# Shaping a nanobody against a Rhodobacterales lysozyme

The starting design is a 125-residue nanobody with no settled position on its target, a lysozyme from Rhodobacterales (possibly a single domain of it). Every structure and every gain or loss in binding described here comes from computation, and none from measurement.

Target: MANERQLDRCLASPVEIPVNTKIAMMAWSWNVGVGAACRSTLVRKVNAGDLLGACHELPRWNRAGGRVIRGLSNRRGAERKLCLSGLG

Starting nanobody: QVQLVESGGGVVQPGRSLRLSCAASGSTSNIRIMGWYRQAPGKQRELVASINAKDGRTNYADSVKGRFTISRDNSKNTMYLQMNSLKPEDTAVYYCYALVVVRLTPYGRVTDEYWGQGTQVTVSS

In silico complex, binder last:
Amino acid sequence: MANERQLDRCLASPVEIPVNTKIAMMAWSWNVGVGAACRSTLVRKVNAGDLLGACHELPRWNRAGGRVIRGLSNRRGAERKLCLSGLG
Amino acid sequence: QVQLVESGGGVVQPGRSLRLSCAASGSTSNIRIMGWYRQAPGKQRELVASINAKDGRTNYADSVKGRFTISRDNSKNTMYLQMNSLKPEDTAVYYCYALVVVRLTPYGRVTDEYWGQGTQVTVSS
């Protein structure tokens, strides 16, 4: 609820984002922090209307402490599939 | 199943043009989005341009806006990328991409992604 409203503040057209794509973005933003999400290339692509490119940014968010983390990579993969399922 | 075959890559001097083609075959009626990605050595693959197969809406990376044009000929199931005013930074392997809706469910769409094998574009003097 609160996190969704925070993410919406940095989105140009939040109501036009397909439901599953929005859910994936919210899950990702909860995990990485809404501030970082709002400054991301992913959100910039969403605001430019490039939802496909935005979904493909998710796998890049798989590091902690400078290292690729298997659990984050798995989570980003699931989020990417959900993101893509809203398109088309 | 969808198969994608790219063509049109090559070596050109800066300022020149190339036109890439991507022929799609197989179950092409369910393609919803097609696009061109590129990958330069040592860099991650990035979206260059995309086109929605239903409404024709296009999107472009900032680095290519005004120079590249994506289009699609539905009668031939072929997508094109017209690349004008080429720069050395455009040097990359260009990949054709398709997002296909495989099945509709009450919970959403099941989709598959397809990639071509890539075509090299080299811009150098």

Residues are numbered sequentially along each chain, without an antibody numbering scheme. Each step alters the current lead, the best design so far, which is initially the starting nanobody.

## 1. Y97R

Problem: What happens when Y97R replaces an aromatic ring in the binder's CDR3 loop with a positive charge?

Solution: The modelled interface deteriorates. Neither version has a reliable placement on the target, so contacts cannot explain the loss.

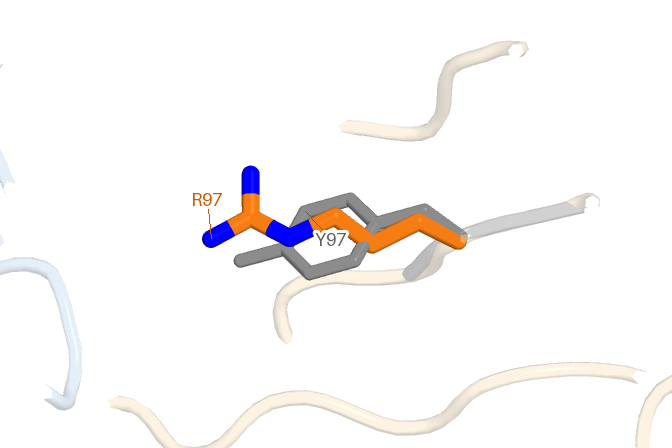
Y97R, with the old binder laid onto the new pose, old side chain gray and new orange; target residues, blue in these close-ups, are too distant to be drawn. Throughout, dashed lines are the polar contacts of just the one model drawn; only those that persist from model to model count as bonds in the text.

## 2. E113I

Problem: How does the binder respond to E113I, which trades a CDR3 acid for a branched hydrocarbon?

Solution: The change is predicted to be deleterious. A negative charge is gone, but with the docking still uncertain, no target partner can be assigned to either residue.

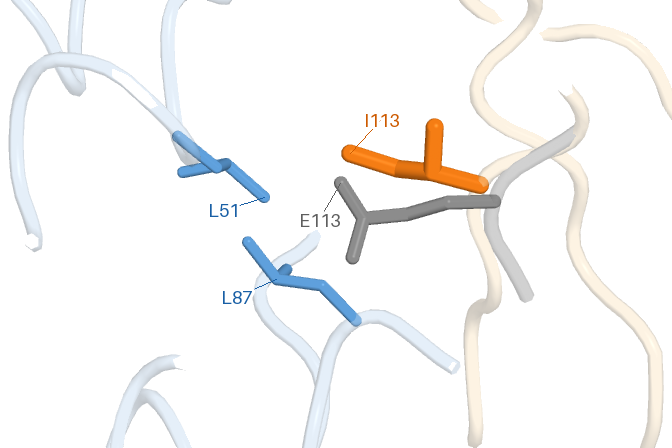
E113I near target L51 and L87, with the old binder laid onto the new pose.

## 3. I33V and Y97V

Problem: What comes of placing smaller side chains in CDR1 and CDR3 through I33V and Y97V?

Solution: Together they make the modelled interface deteriorate. The binder remains unsettled, and the effects of the two valines cannot be separated.

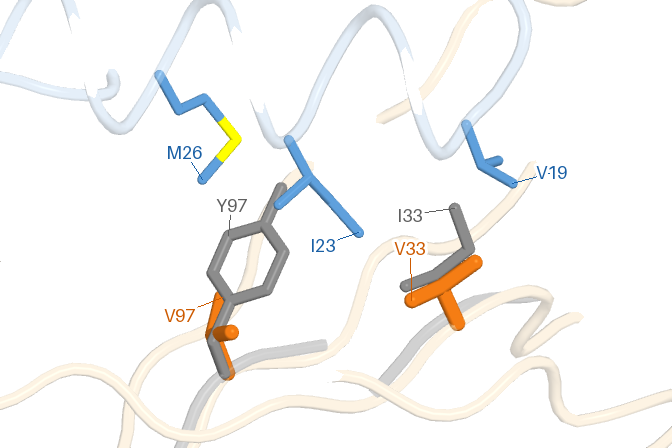
I33V and Y97V with target V19, I23 and M26, the old binder laid onto the new pose.

## 4. E113V

Problem: How does E113V fare, with a shorter hydrophobic side chain in place of the CDR3 glutamate?

Solution: The prediction is a deleterious change, again without a dependable pose. Both isoleucine and valine do worse than glutamate, which hints that its charge or polarity is useful.

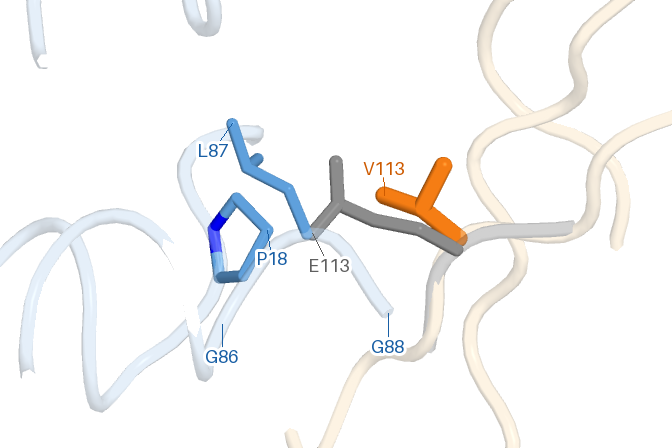
E113V near target P18, G86, L87 and G88, with the old binder laid onto the new pose.

## 5. L99A

Problem: What follows when L99A trims a CDR3 leucine to a methyl group?

Solution: The modelled interface deteriorates. Alanine offers less hydrophobic surface, though no trustworthy contacts show whether that is the cause. The starting design remains the lead.

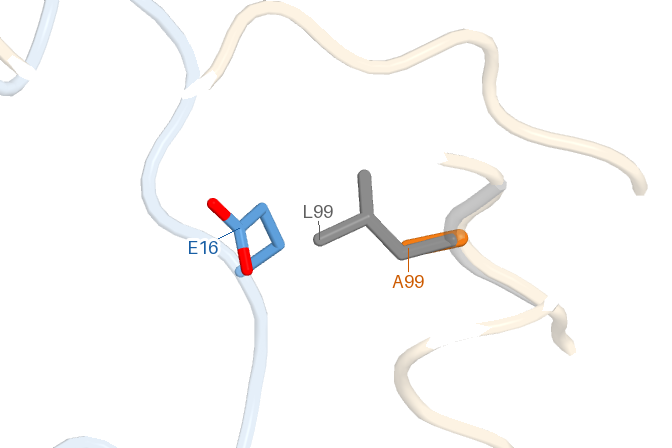
L99A near target E16, with the old binder laid onto the new pose.

## 6. R109W

Problem: What does R109W do by exchanging a flexible, charged CDR3 side chain for a broad aromatic one?

Solution: The modelled interface improves, and R109W is carried forward. The previously unplaced binder now docks at the target's C-terminal end. W109 rests against target S85 and G88, and its backbone hydrogen-bonds to the backbone of S85. Serine and glycine leave the main chain accessible, which probably suits a flat ring.

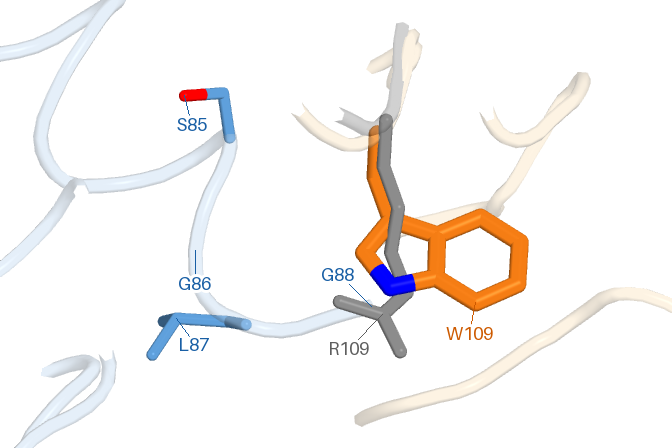
R109W with target S85, G86, L87 and G88.

## 7. N59H

Problem: Does it matter if N59H swaps an amide for an imidazole ring in CDR2?

Solution: The change is predicted to be neutral, and the lead stays as it is. N59 hydrogen-bonds to the backbone of target G49 and touches D50. H59 bonds to the backbone of A48 instead and lies against A48 and D50. Elsewhere, binder D62 loses its salt bridge to target R44. The gains and losses appear to cancel.

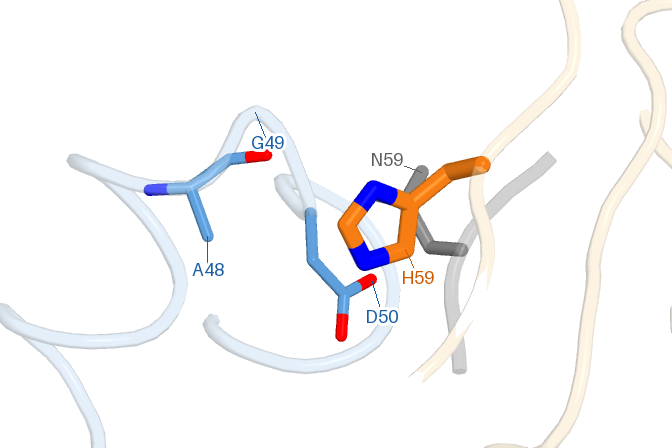
N59H with target A48, G49 and D50.

## 8. I33L

Problem: What is the effect of I33L, which moves a side-chain branch in CDR1 without changing its size?

Solution: The modelled interface deteriorates sharply. I33 nestles against target L52 and L87, whereas the leucine variant has no reliable placement. Hydrophobicity alone seems insufficient here, and shape may matter too.

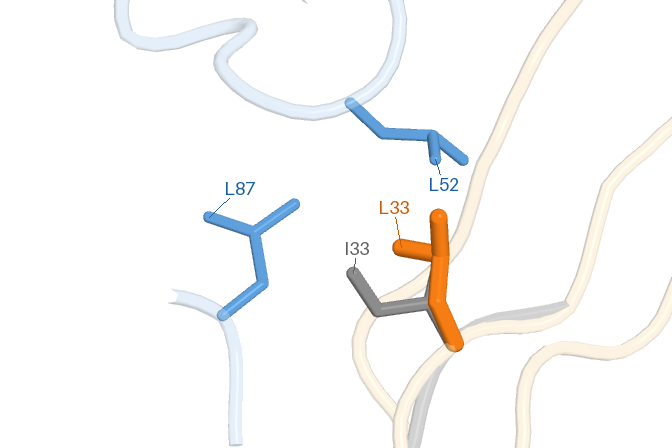
I33L with target L52 and L87, the variant laid onto the earlier pose.

## 9. I33S and W109R

Problem: What results from a small polar residue in CDR1, I33S, alongside a return to arginine in CDR3, W109R?

Solution: The pair is predicted to be strongly deleterious. The pose becomes uncertain, so neither I33's packing with target L52 and L87 nor W109's hold on S85 and G88 has a clear replacement. Undoing step 6 probably contributes, but serine's share is unknown.

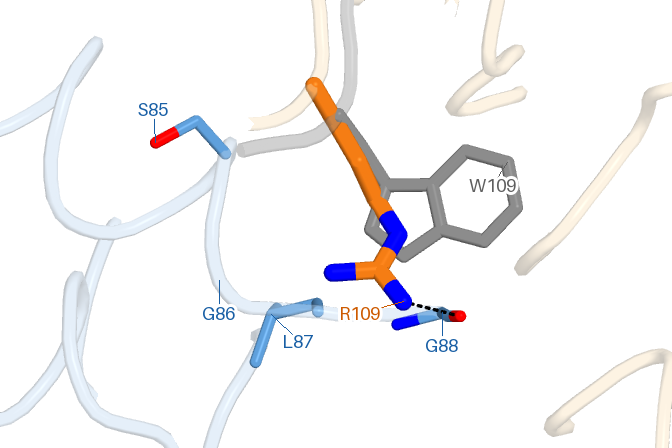
W109R with target S85, G86, L87 and G88.

## 10. N59Q and Y97R

Problem: How does the lead take a longer CDR2 amide, N59Q, combined with Y97R in CDR3?

Solution: A large deterioration of the modelled interface follows. In the lead, N59 bonds to the backbone of target G49, and Y97 leans on L52 and H56 of a target helix. The variant has no settled pose. Step 1 makes arginine a suspect, perhaps because it cannot pack like a ring, but glutamine is never tested alone.

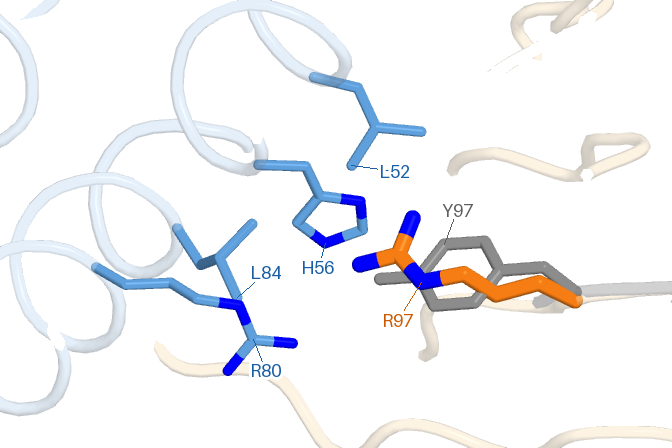
Y97R with target L52, H56, R80 and L84, the variant laid onto the earlier pose.

## 11. S50R

Problem: What happens when S50R puts a long, positive side chain in CDR2, near the target's acidic D50?

Solution: The change is predicted to be highly deleterious. Binder S50 only grazes target D50 and L52, and with arginine the docking becomes unreliable. A possible reason is that there is too little room for it, despite the opposite charge nearby.

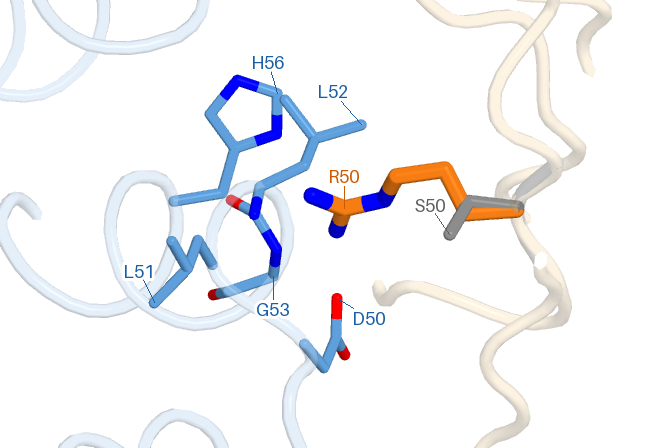
S50R with target D50, L51, L52, G53 and H56, the variant laid onto the earlier pose.

## 12. W109L and T111I

Problem: How do two aliphatic residues, introduced by W109L and T111I, serve CDR3?

Solution: The modelled interface deteriorates greatly. Before, W109 covers target S85 and G88 while T111 brushes L84; afterwards the binder cannot be placed with confidence. Leucine may be a poor substitute for the broad ring, but isoleucine could also be responsible.

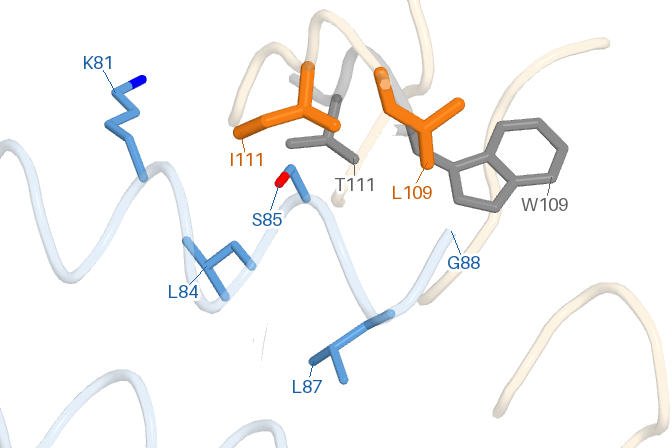
W109L and T111I with target K81, L84, S85, L87 and G88.

## 13. I33P

Problem: What does the rigid ring of I33P do in CDR1?

Solution: The predicted effect is severely deleterious. I33's contacts with target L52 and L87 give way to an undetermined pose. Proline has a shorter reach and no backbone NH, so it may disturb both the packing and the local fold.

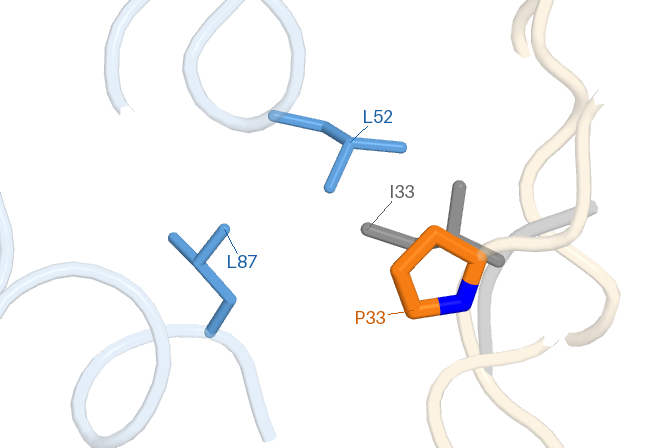
I33P with target L52 and L87.

## 14. I33Y

Problem: What about a large aromatic side chain at the same CDR1 position, I33Y?

Solution: This change is predicted to be beneficial and joins W109 in the current lead. Like isoleucine, Y33 packs against target L52 and L87, and its flat face may fit them better than the other residues tried. The surroundings also adjust: binder Y97 gains a hydrogen bond to target H56, while binder E113 loses its bond to H56 and N59 its bond to the G49 backbone.

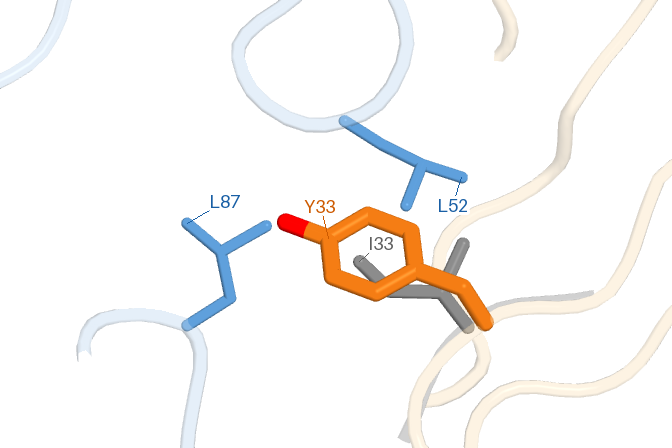
I33Y with target L52 and L87.

## 15. L99Q

Problem: How does L99Q fare, putting a polar amide of similar bulk in place of a CDR3 leucine?

Solution: The modelled interface deteriorates markedly. L99 sits against target L84, while the glutamine variant finds no dependable position. Taken with L99A, this suggests that the site needs both bulk and hydrophobicity.

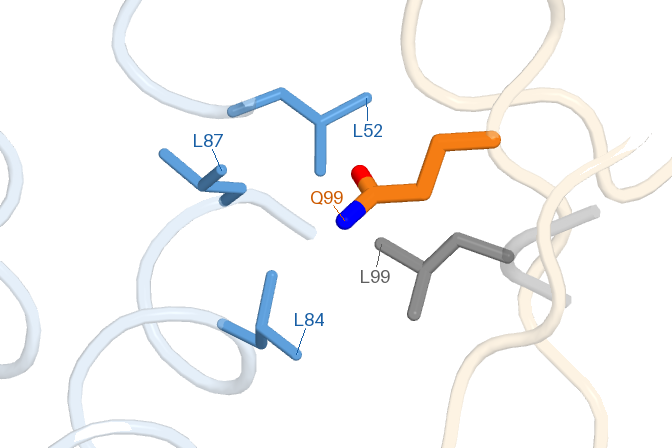
L99Q with target L52, L84 and L87.

## 16. R57Y

Problem: What follows from R57Y, an arginine-to-aromatic exchange in CDR2?

Solution: It is predicted to be very deleterious. R57 hydrogen-bonds to the backbone of target A48 and lies against G49, but with tyrosine the pose is uncertain. Arginine's flexible reach and hydrogen-bond donors probably suit this turn out of a helix better than a stiff ring does.

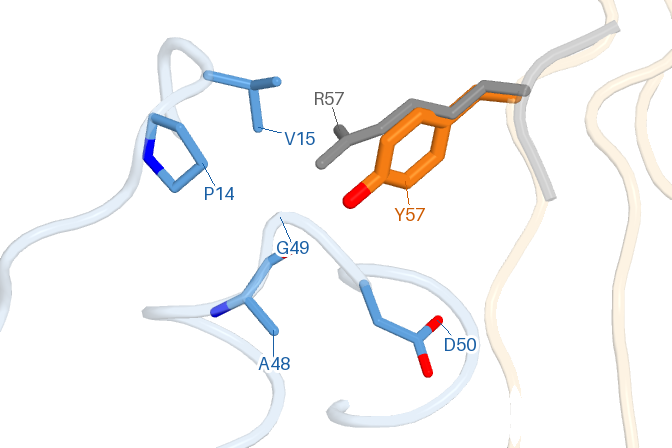
R57Y with target P14, V15, A48, G49 and D50, the variant laid onto the earlier pose.

## 17. N59H and T111N

Problem: What happens when N59H in CDR2 is paired with a new CDR3 amide, T111N?

Solution: The modelled interface improves, and both changes are kept. N59 touches target D50, and H59 extends that contact to G49. Where T111 only skims target L84, N111 hydrogen-bonds to its backbone. Binder W109 also spreads onto G86 and L87. Since N59H was neutral in step 7, the asparagine is a plausible contributor, but that test used an earlier lead and neither change is isolated here.

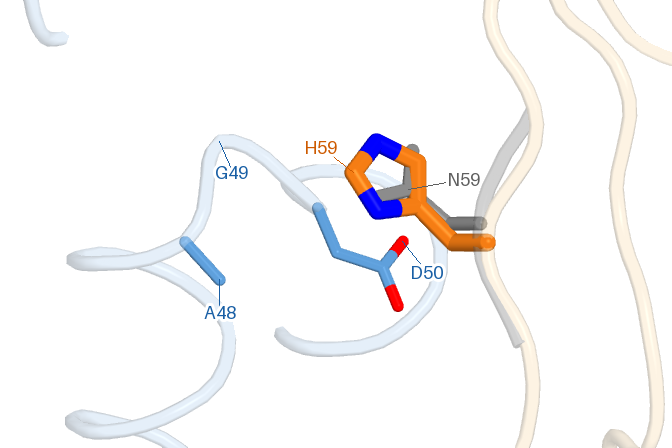
N59H with target A48, G49 and D50.

## 18. Y33I and N111V

Problem: How does the lead respond to Y33I, restoring the CDR1 isoleucine, together with hydrophobic N111V in CDR3?

Solution: The combination is predicted to be strongly deleterious. I33 keeps the contact with target L87 but loses L52. V111 touches L84, though its side chain cannot hydrogen-bond as asparagine's can. Binder Y97 loses its bond to target H56, E113 regains one, and W109 leaves G86. Both changes may contribute, and neither is kept.

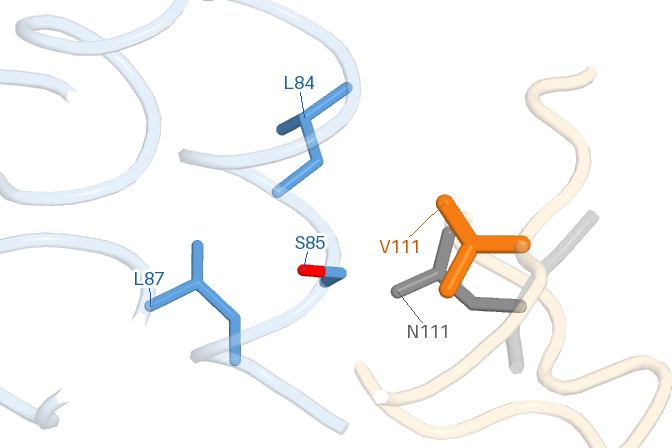
N111V with target L84, S85 and L87.

## What this target wants

The best design is the lead from step 17, carrying I33Y, N59H, R109W and T111N. Its modelled interface is far better than the start's and is predicted with confidence.

Final nanobody: QVQLVESGGGVVQPGRSLRLSCAASGSTSNIRYMGWYRQAPGKQRELVASINAKDGRTHYADSVKGRFTISRDNSKNTMYLQMNSLKPEDTAVYYCYALVVVRLTPYGWVNDEYWGQGTQVTVSS

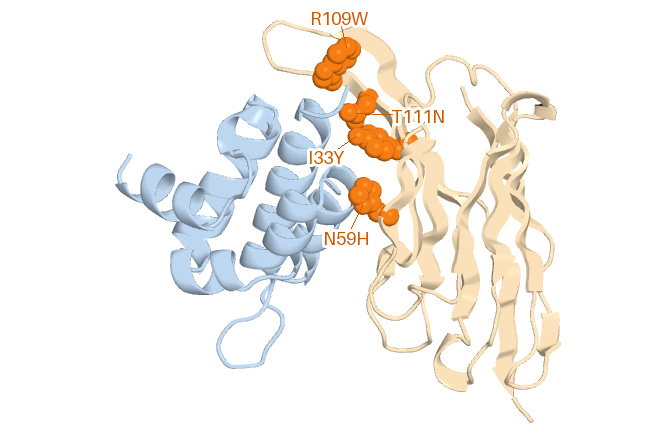
The final complex, target pale blue and binder pale orange, with side chains that differ from the start as orange spheres.

The predictions favor aromatic side chains at the heart of the interface: binder Y33 against target L52 and L87, Y97 against L52 and H56, and W109 across S85 to G88. They also favor keeping a full-sized hydrophobic residue at binder 99, seen beside target L84 in an earlier lead.

Polar groups complete the modelled fit. Binder N111 bonds to the backbone of target L84, and E113 forms salt bridges with R80 and K81, consistent with keeping an acid there. In CDR2, arginine is preferred to tyrosine at 57, while 59 accepts asparagine or histidine. The framework also takes part, although these positions are untested: binder Y37 bonds to target H56, Q44 to R60, and D62 pairs with R44.

The predictions argue against arginine at binder 50, 97 or 109, leucine or proline at 33, alanine or glutamine at 99, and isoleucine or valine at 113. Aliphatic residues at 111 also fare poorly, though only in combined changes.